The target is an Apple domain-containing protein from Rotaria sp. Silwood2, and the binder is a minibinder of 64 residues.

Target sequence: MIMSSMIDVEFRCPNASCYPLAKISVSRLLYCQTACLAQERCRTINFHQSNNLCELFAEVPDNNDTILANTGTVLMTIIDGTRVPFD

Starting binder sequence: MNMSIEDWEKLIEKMLEYAREKLKEKYGDVSEETVEKLVLTVASRTGGLIDFDEFKKIVDKILE

Structure prediction before any mutation:
Amino acid sequence: MIMSSMIDVEFRCPNASCYPLAKISVSRLLYCQTACLAQERCRTINFHQSNNLCELFAEVPDNNDTILANTGTVLMTIIDGTRVPFD
Amino acid sequence: MNMSIEDWEKLIEKMLEYAREKLKEKYGDVSEETVEKLVLTVASRTGGLIDFDEFKKIVDKILE
């Protein structure tokens, strides 16, 4: 498993120094996932199914304060060790 | 990200098509979820974007 998922929740930044690395419009969750894997700092995404909004974050959820209920949104995080050099 | 979103999505669709074909050749019918996982596996190993020729080489090696 490369990324873990939680459905109907979204990642909330824990402080003012946390903000999205990027917000992009993509038609599928898969594209949001690949965008995160292509961004070396990305650890977490929100994908909002209602408007195809993909938000990338450098932080990970670490407690219930960083995870909010939001119907129709998928929260995914990169599993530790997922990014390894090929070769 | 340097590529347009549209160009990015087109590249990923080509990757999906290649992965689907190679998985079907080796294993027969496979779920679309399995195809997507292979594409994501390659992306995770390379740290992101690779060109399509590199993608094909890596898929071929994984499935040999």
């Amino acid at each position: 498993m490369i990324m873990s998922s939680m459905i109907d929740v979204e990642f909330r930044c824990p402080n003012a120094s946390c903000y999205p690395l990027a917000k992009i419009s993509v038609s599928r969750l898969l594209y949001c996932q690949t965008a995160c894997l292509a961004q070396e700092r990305c650890r977490t995404i929100n994908f909002h199914q209602s408007n195809n909004l993909c938000e990338l974050f450098a932080e990970v959820p670490d407690n219930n304060d960083t995870i909010l209920a939001n119907t129709g949104t998928v929260l995914m995080t990169i599993i530790d060790g997922t990014r390894v050099p090929f070769d | 990200m340097n590529m347009s979103i549209e160009d990015w999505e087109k590249l990923i669709e080509k990757m999906l098509e290649y992965a689907r074909e190679k998985l079907k050749e080796k294993y027969g019918d496979v779920s679309e979820e399995t195809v997507e996982k292979l594409v994501l596996t390659v992306a995770s190993r390379t740290g992101g974007l690779i060109d399509f020729d590199e993608f094909k080489k890596i898929v071929d090696k994984i499935l040999e």

The effect of every sequence change is inferred from how a structure prediction model rates the resulting interface, so structures and outcomes alike are computed, not measured.

## Design 1: I5T

With I5T, this binder is predicted to grip the target about the same, and the starting design remains the running best. Residue 5 lies in the binder's first helix, where Ile5 packs against Ile24 on a strand of the target. Thr5 is smaller and more polar, and it makes only slight contact with the neighboring target residue Ser25. The modelled contact is thinner, yet the outcome hardly moves, which suggests that Ile5 contributes little on its own.

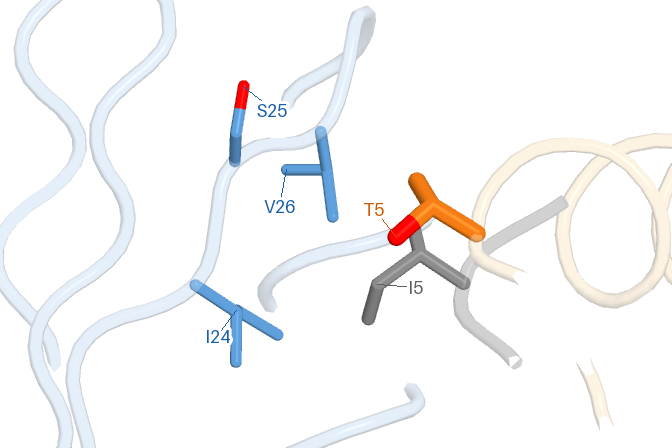
Close-up of I5T, with the old side chain in gray, the new one in orange and target residues Ile24, Ser25 and Val26 in blue. In every panel, a dashed line is a polar contact in that particular model; a bond that most other predictions lack is treated as absent in the text.

## Design 2: W8Y, L16S, L40A, K61R

Introducing W8Y, L16S, L40A and K61R together into the binder is predicted to lower its affinity for the target by a large margin, and none of the four is kept. In the running best, Trp8 packs on Thr34 and Ala35 of the target, Leu16 on Leu30, and Leu40 on Leu30, Gln33 and Leu37. Lys61, in the third helix, has no steady contact with the target. The model does not settle on a reliable placement for the new binder, so its contacts cannot be read. A plausible reason for the drop is the loss of hydrophobic surface at three contact positions, but the design cannot say which substitution matters most.

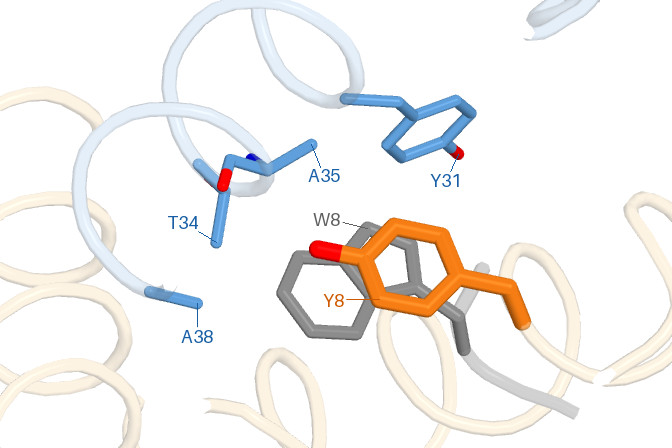
Close-up of W8Y, with target residues Tyr31, Thr34, Ala35 and Ala38.

## Design 3: E9Y

The likely effect of E9Y is that binding gets weaker, so Glu9 stays in the running best. Glu9 sits on the first helix, where its side chain hydrogen-bonds to the backbone of the target's Ser27 and also packs on Tyr31. The placement of the variant is too uncertain to show what Tyr9 does instead. Tyrosine is bulkier than glutamate and carries no negative charge, so it probably does not fill the same role beside Ser27.

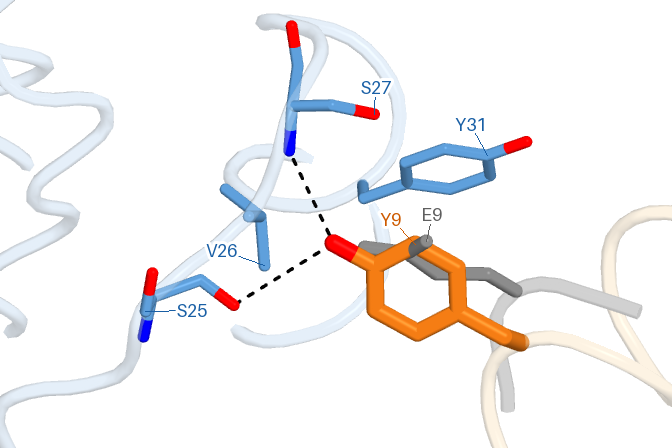
Close-up of E9Y, with target residues Ser25, Val26, Ser27 and Tyr31.

## Design 4: L49K

L49K likely favors complex formation, and the predicted gain is enough to make this design the new running best. Residue 49 is in the loop after the second helix. Leu49 has only a glancing contact with the target's Ala38, and Lys49 has no steady contact at all. The neighboring binder residue Ile50 now packs on Ala38. A charged side chain generally suits a water-exposed loop better than a greasy one does, which may be part of the reason, though the contacts alone do not prove it.

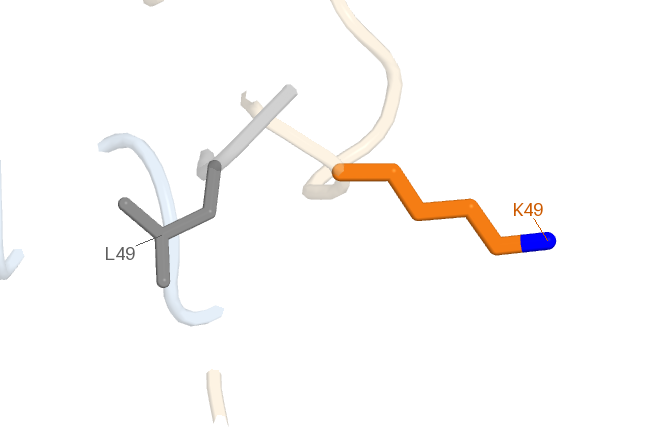
Close-up of L49K, with the old binder laid onto the new pose; no target residue is close enough to be drawn.

## Design 5: A43L

With A43L, the binder is expected to bind far more tightly, and the substitution is carried forward. Residue 43 is on the second helix, facing the target's helical surface. Ala43 packs on Leu37, whereas Leu43 packs on Thr34. Elsewhere, Trp8 gains a hydrogen bond to Thr34 and Glu9 gains one to Ser27, while Ile50 gives up its packing on Ala38. Leucine is larger and more hydrophobic than alanine, so it probably fills space at this face that the shorter side chain leaves open.

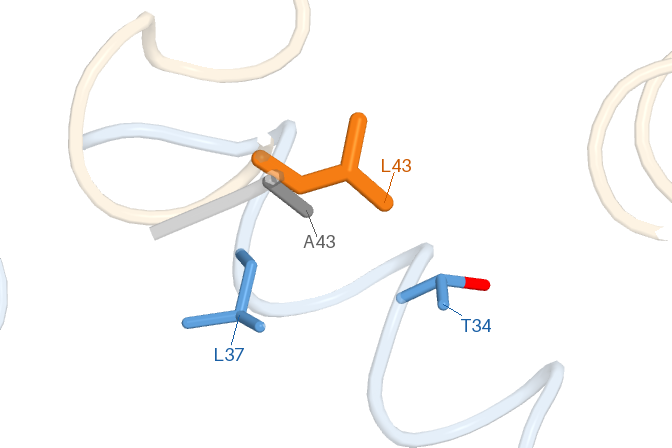
Close-up of A43L, with target residues Thr34 and Leu37.

## Design 6: I62V

With I62V, this binder is predicted to grip the target about the same, and the running best is unchanged. Residue 62 is near the end of the third helix. Ile62 has no steady target contact, and Val62 only grazes Phe86 in a loop of the target. Thr46 of the binder also comes to pack on Phe86. The exchange swaps one branched hydrophobic residue for a slightly smaller one at the edge of the interface, which fits the flat outcome.

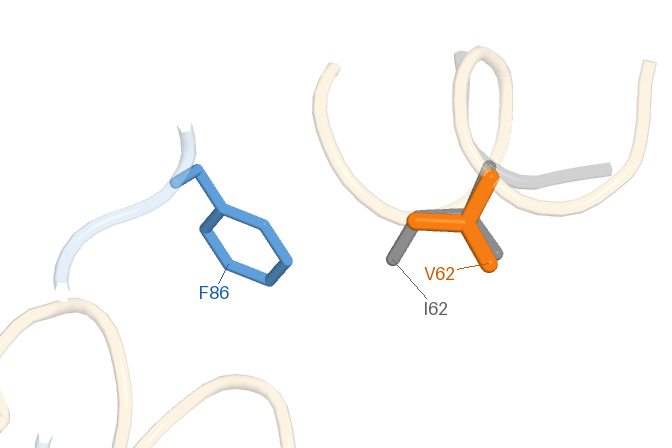
Close-up of I62V, with target residue Phe86.

## Design 7: E13D

Introducing E13D into the binder is predicted to raise its affinity for the target, and Asp13 joins the running best. On the first helix, Glu13 forms a salt bridge with the target's Arg28, and it both hydrogen-bonds to and packs on Tyr31. Asp13 keeps the negative charge on a shorter side chain, and of these contacts only the hydrogen bond to Tyr31 remains. Fewer contacts accompany a better outcome here, and the listed interactions do not explain why.

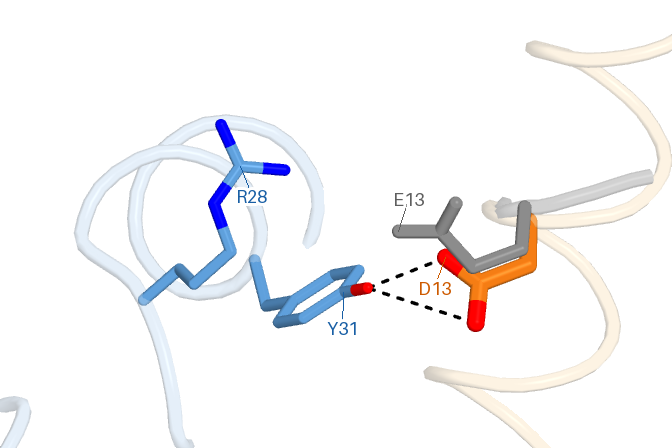
Close-up of E13D, with target residues Arg28 and Tyr31.

## Design 8: E9A, T41S, R45Q, K49F

The likely effect of E9A, T41S, R45Q and K49F together is that binding gets far weaker, and all four are dropped. Glu9 hydrogen-bonds to both the backbone and the side chain of Ser27 in the running best; Ala9 loses both bonds and keeps only the packing on Tyr31. Ser41 grazes the target's Ile2 just as Thr41 does. Gln45 keeps a light touch on Val84 but not on Phe86, and Phe49 lacks the slight contact that Lys49 makes with Glu40. The loss of glutamate's polar contacts is the clearest change and may well contribute, but the four substitutions are not separated.

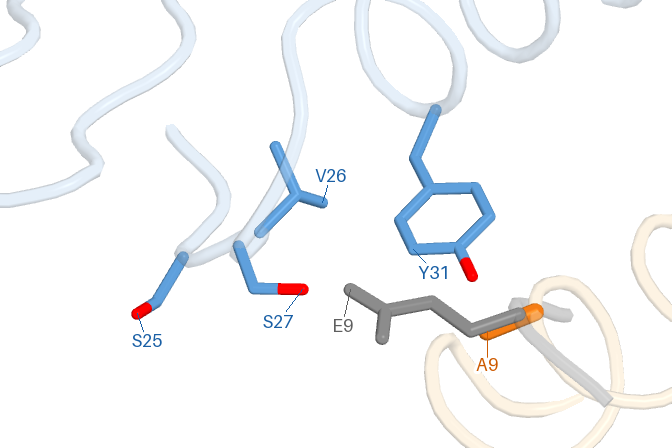
Close-up of E9A, with target residues Ser25, Val26, Ser27 and Tyr31.

## Design 9: R45Q

R45Q alone likely leaves complex formation unaffected, and Arg45 stays in the running best. Residue 45 is toward the end of the second helix, beside the target's C-terminal loop. Arginine and glutamine both make only light contact with Val84 and Phe86. The positive charge is lost, but it has no salt bridge here to lose, which probably explains why so little changes. By itself, then, this substitution does not account for the large drop in the previous design.

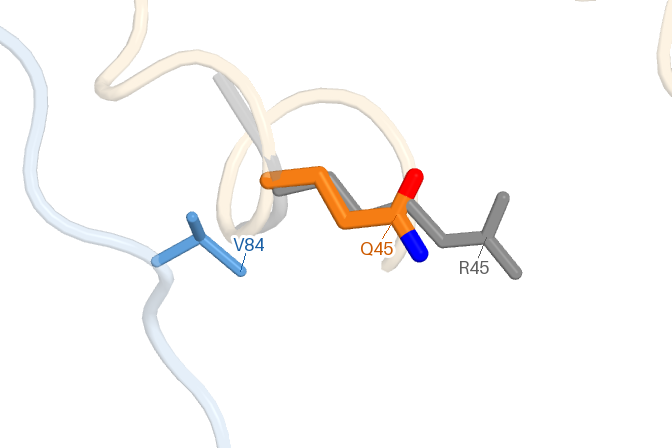
Close-up of R45Q, with target residue Val84.

## Design 10: T46I

With T46I, the binder is expected to bind just as tightly, and the running best stands. Thr46, at the end of the second helix, lightly touches the target's Phe86, and Ile46 has no steady contact. Small gains appear nearby, with Ser44 packing on Ile2 and Ile50 on Ala38. These shifts may offset the lost touch. Added hydrophobic surface at residue 46 brings no predicted benefit of its own.

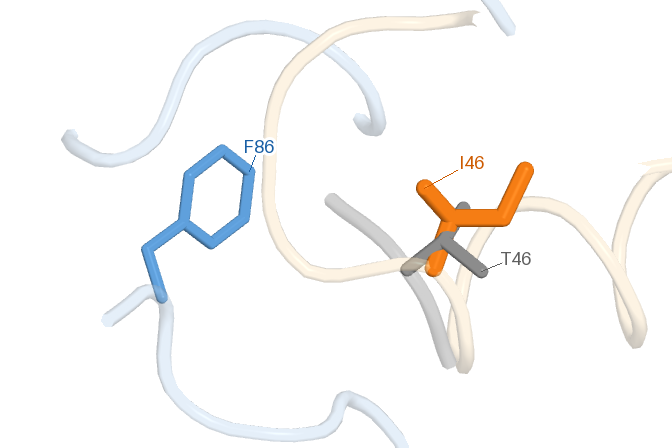
Close-up of T46I, with target residue Phe86.

## Design 11: W8L

With W8L, this binder is predicted to grip the target worse, and Trp8 is retained. Trp8 hydrogen-bonds to Thr34 and packs across Thr34, Ala35 and Ala38 on the target's helical surface. Leu8 keeps no steady contact with any of them. Leucine is hydrophobic too, but it is smaller than tryptophan and has no polar group in its side chain, so it probably cannot replace that combination of broad packing and hydrogen bonding.

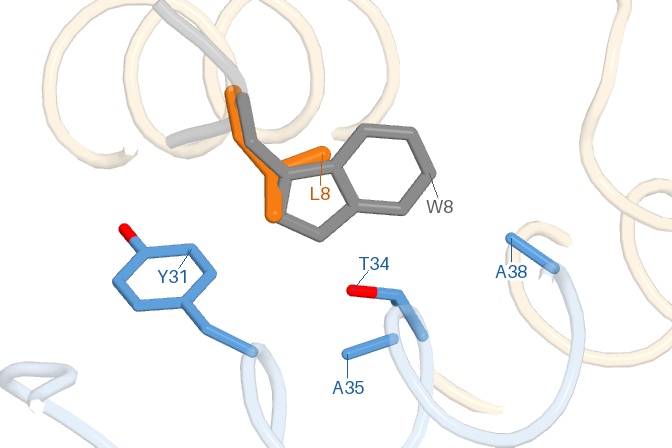
Close-up of W8L, with target residues Tyr31, Thr34, Ala35 and Ala38.

## Design 12: E9Y, R45T, G47R, I50V

Introducing E9Y, R45T, G47R and I50V into the binder is predicted to lower its affinity for the target by a large margin, and none is carried forward. Tyr9 does form contacts in this model: it hydrogen-bonds to the backbone of Ser25 and Ser27 and packs on Val26 and Tyr31. It loses the bond to the Ser27 side chain. Thr45 drops the light touches made by Arg45, and residue 50 has no steady contact before or after. In the loop, Gly47 grazes Leu37, Ala38 and Phe86, while Arg47 lies close to the target's Arg43. Repulsion between those two positive charges is a likely contributor, though the result belongs to the whole set.

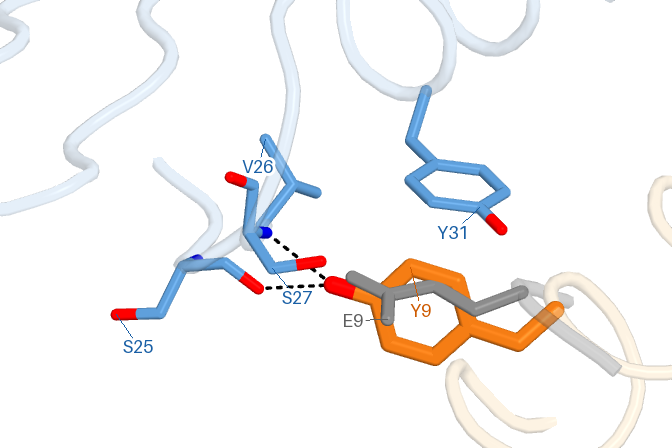
Close-up of E9Y, with target residues Ser25, Val26, Ser27 and Tyr31.

## Design 13: I5V, W8L, S44A, V59A

The likely effect of I5V, W8L, S44A and V59A together is that binding gets stronger, and all four enter the running best. Val5 packs on Ile24 and also on Val26. Leu8 packs only on Ala35, less than Trp8 does. Ser44 packs on Leu37 and Thr82, whereas Ala44 packs on Ile2 and its backbone hydrogen-bonds with the backbone of Val84. Residue 59 has no steady target contact either way, and Ile50 now packs on Ala38. Since W8L alone is predicted to weaken binding, the gain presumably comes from the other substitutions or from the combination; which of them matters is not resolved.

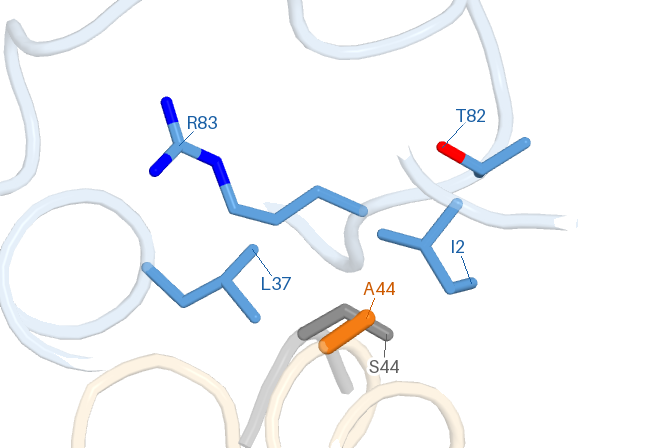
Close-up of S44A, with target residues Ile2, Leu37, Thr82 and Arg83.

## Design 14: R45Q

R45Q, now tried in the updated running best, likely leaves complex formation unaffected, and Arg45 is kept. Both Arg45 and Gln45 pack on Val84 in the target's C-terminal loop. The contact seems to need a side chain of some length rather than a positive charge, which agrees with the earlier result for the same substitution.

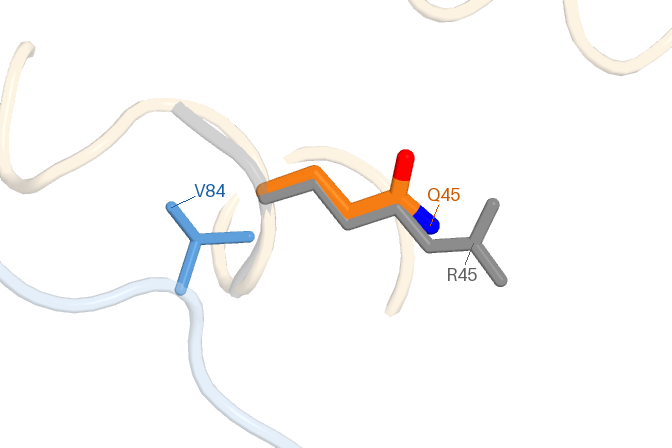
Close-up of R45Q, with target residue Val84.

## Design 15: A44G

With A44G, the binder is expected to bind far less tightly, and Ala44 remains. Ala44 packs on Ile2 and shares a backbone hydrogen bond with Val84. Gly44 loses both, leaving faint contact with Leu37, Thr82, Arg83 and Val84. Leu40 picks up some packing on Ile2, evidently without making up the difference. Glycine has no side chain beyond hydrogen, so the missing methyl group probably costs the binder its close fit here.

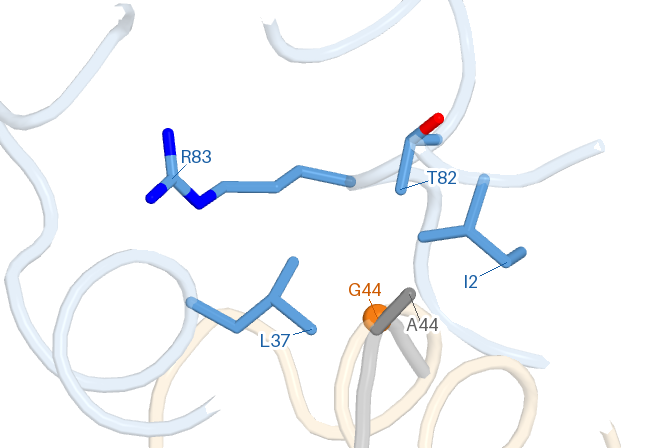
Close-up of A44G, with target residues Ile2, Leu37, Thr82 and Arg83.

## Design 16: V5T, L40N, L43E, G48N

With V5T, L40N, L43E and G48N, this binder is predicted to grip the target far worse, and the running best is unchanged. Val5 packs on Ile24 and Val26, Leu40 on Leu30, Gln33 and Leu37, and Leu43 on Thr34, while Gly48 grazes Phe86. The variant has no dependable placement, so its new contacts are unknown. Putting a polar and a charged side chain where two leucines meet the target is a likely cause, but the design does not isolate either one.

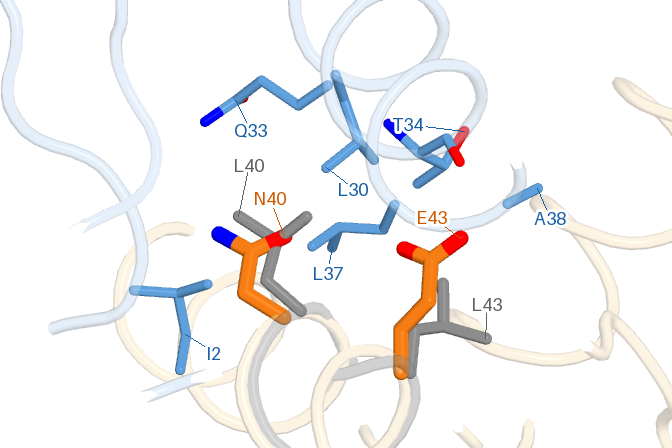
Close-up of L40N and L43E, with the variant laid onto the earlier design's pose and target residues Ile2, Leu30, Gln33, Thr34, Leu37 and Ala38.

## Design 17: I12L, E36D, A44L, G48Y

Introducing I12L, E36D, A44L and G48Y into the binder is predicted to lower its affinity for the target by a large margin, and none is kept. Ile12 packs on Tyr31 and Thr34, and Glu36 forms a salt bridge with Arg28 and packs on Leu30. Ala44 holds its contacts with Ile2 and Val84, and Gly48 lies lightly against Phe86. Once more the variant's placement is too uncertain to read. Leu44 and Tyr48 add bulk where small residues sit close to the target, which may be the main problem, although the milder exchanges at 12 and 36 cannot be excluded.

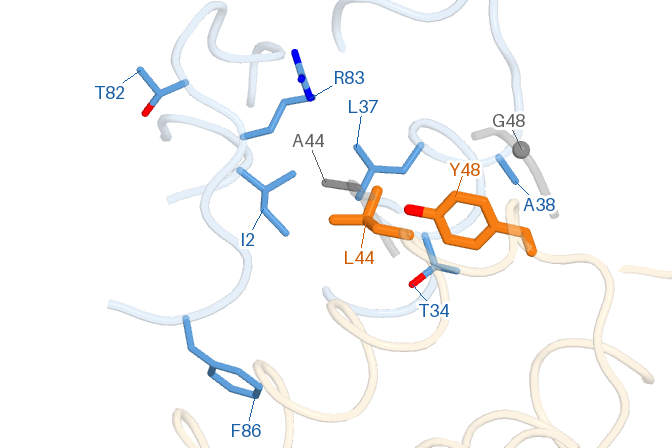
Close-up of A44L and G48Y, with target residues Ile2, Thr34, Leu37, Ala38, Thr82, Arg83 and Phe86.

## The final binder and what this target wants

The overall best is the binder from design 13, which carries I5V, W8L, E13D, A43L, S44A, L49K and V59A. It is predicted to bind far more strongly than the starting design, with a confidently modelled interface.

Final binder sequence: MNMSVEDLEKLIDKMLEYAREKLKEKYGDVSEETVEKLVLTVLARTGGKIDFDEFKKIADKILE

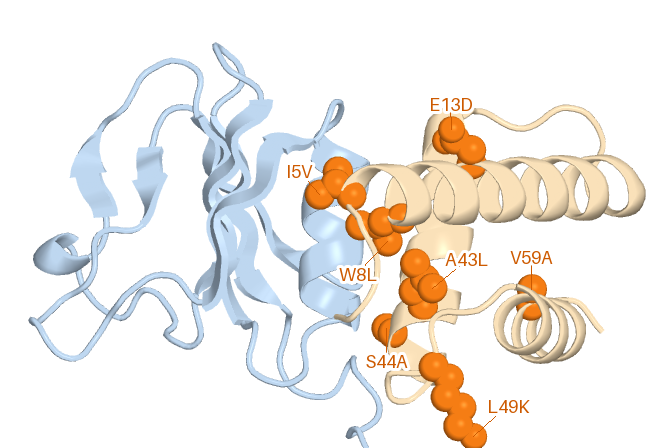
The whole final complex, with the target in pale blue, the binder in pale orange and the side chains that differ from the start as orange spheres.

The predictions favor a hydrophobic core on the binder's first two helices, set against the target's helical surface. Leu43 has the clearest support, since A43L alone brings a large gain. Ile12, Leu16 and Leu40 also pack there, but they change only in groups that fail, so their individual weight is uncertain.

Around this core, the predictions favor acidic side chains at three positions. Glu9, beside Ser27, is the best tested: tyrosine does worse alone, and both tyrosine and alanine appear in failing groups. Asp13 beats glutamate for reasons the contacts leave open. Glu36 pairs with Arg28, though its value is not isolated.

Residue 44 wants to be small but not absent: glycine is much worse, and leucine appears in a group that fails. Residue 49, in the loop, favors lysine over leucine. Residue 8 remains ambiguous, because leucine is worse than tryptophan alone yet belongs to the best combination.

Some positions are forgiving. Arginine and glutamine are equivalent at 45, and I5T, T46I and I62V each change little when made alone. What to avoid, as far as the predictions go, is polar or charged replacement of the core leucines, bulk at 44 and 48, and a positive charge at 47 near the target's Arg43; apart from A44G, these warnings rest on grouped substitutions and are correspondingly tentative.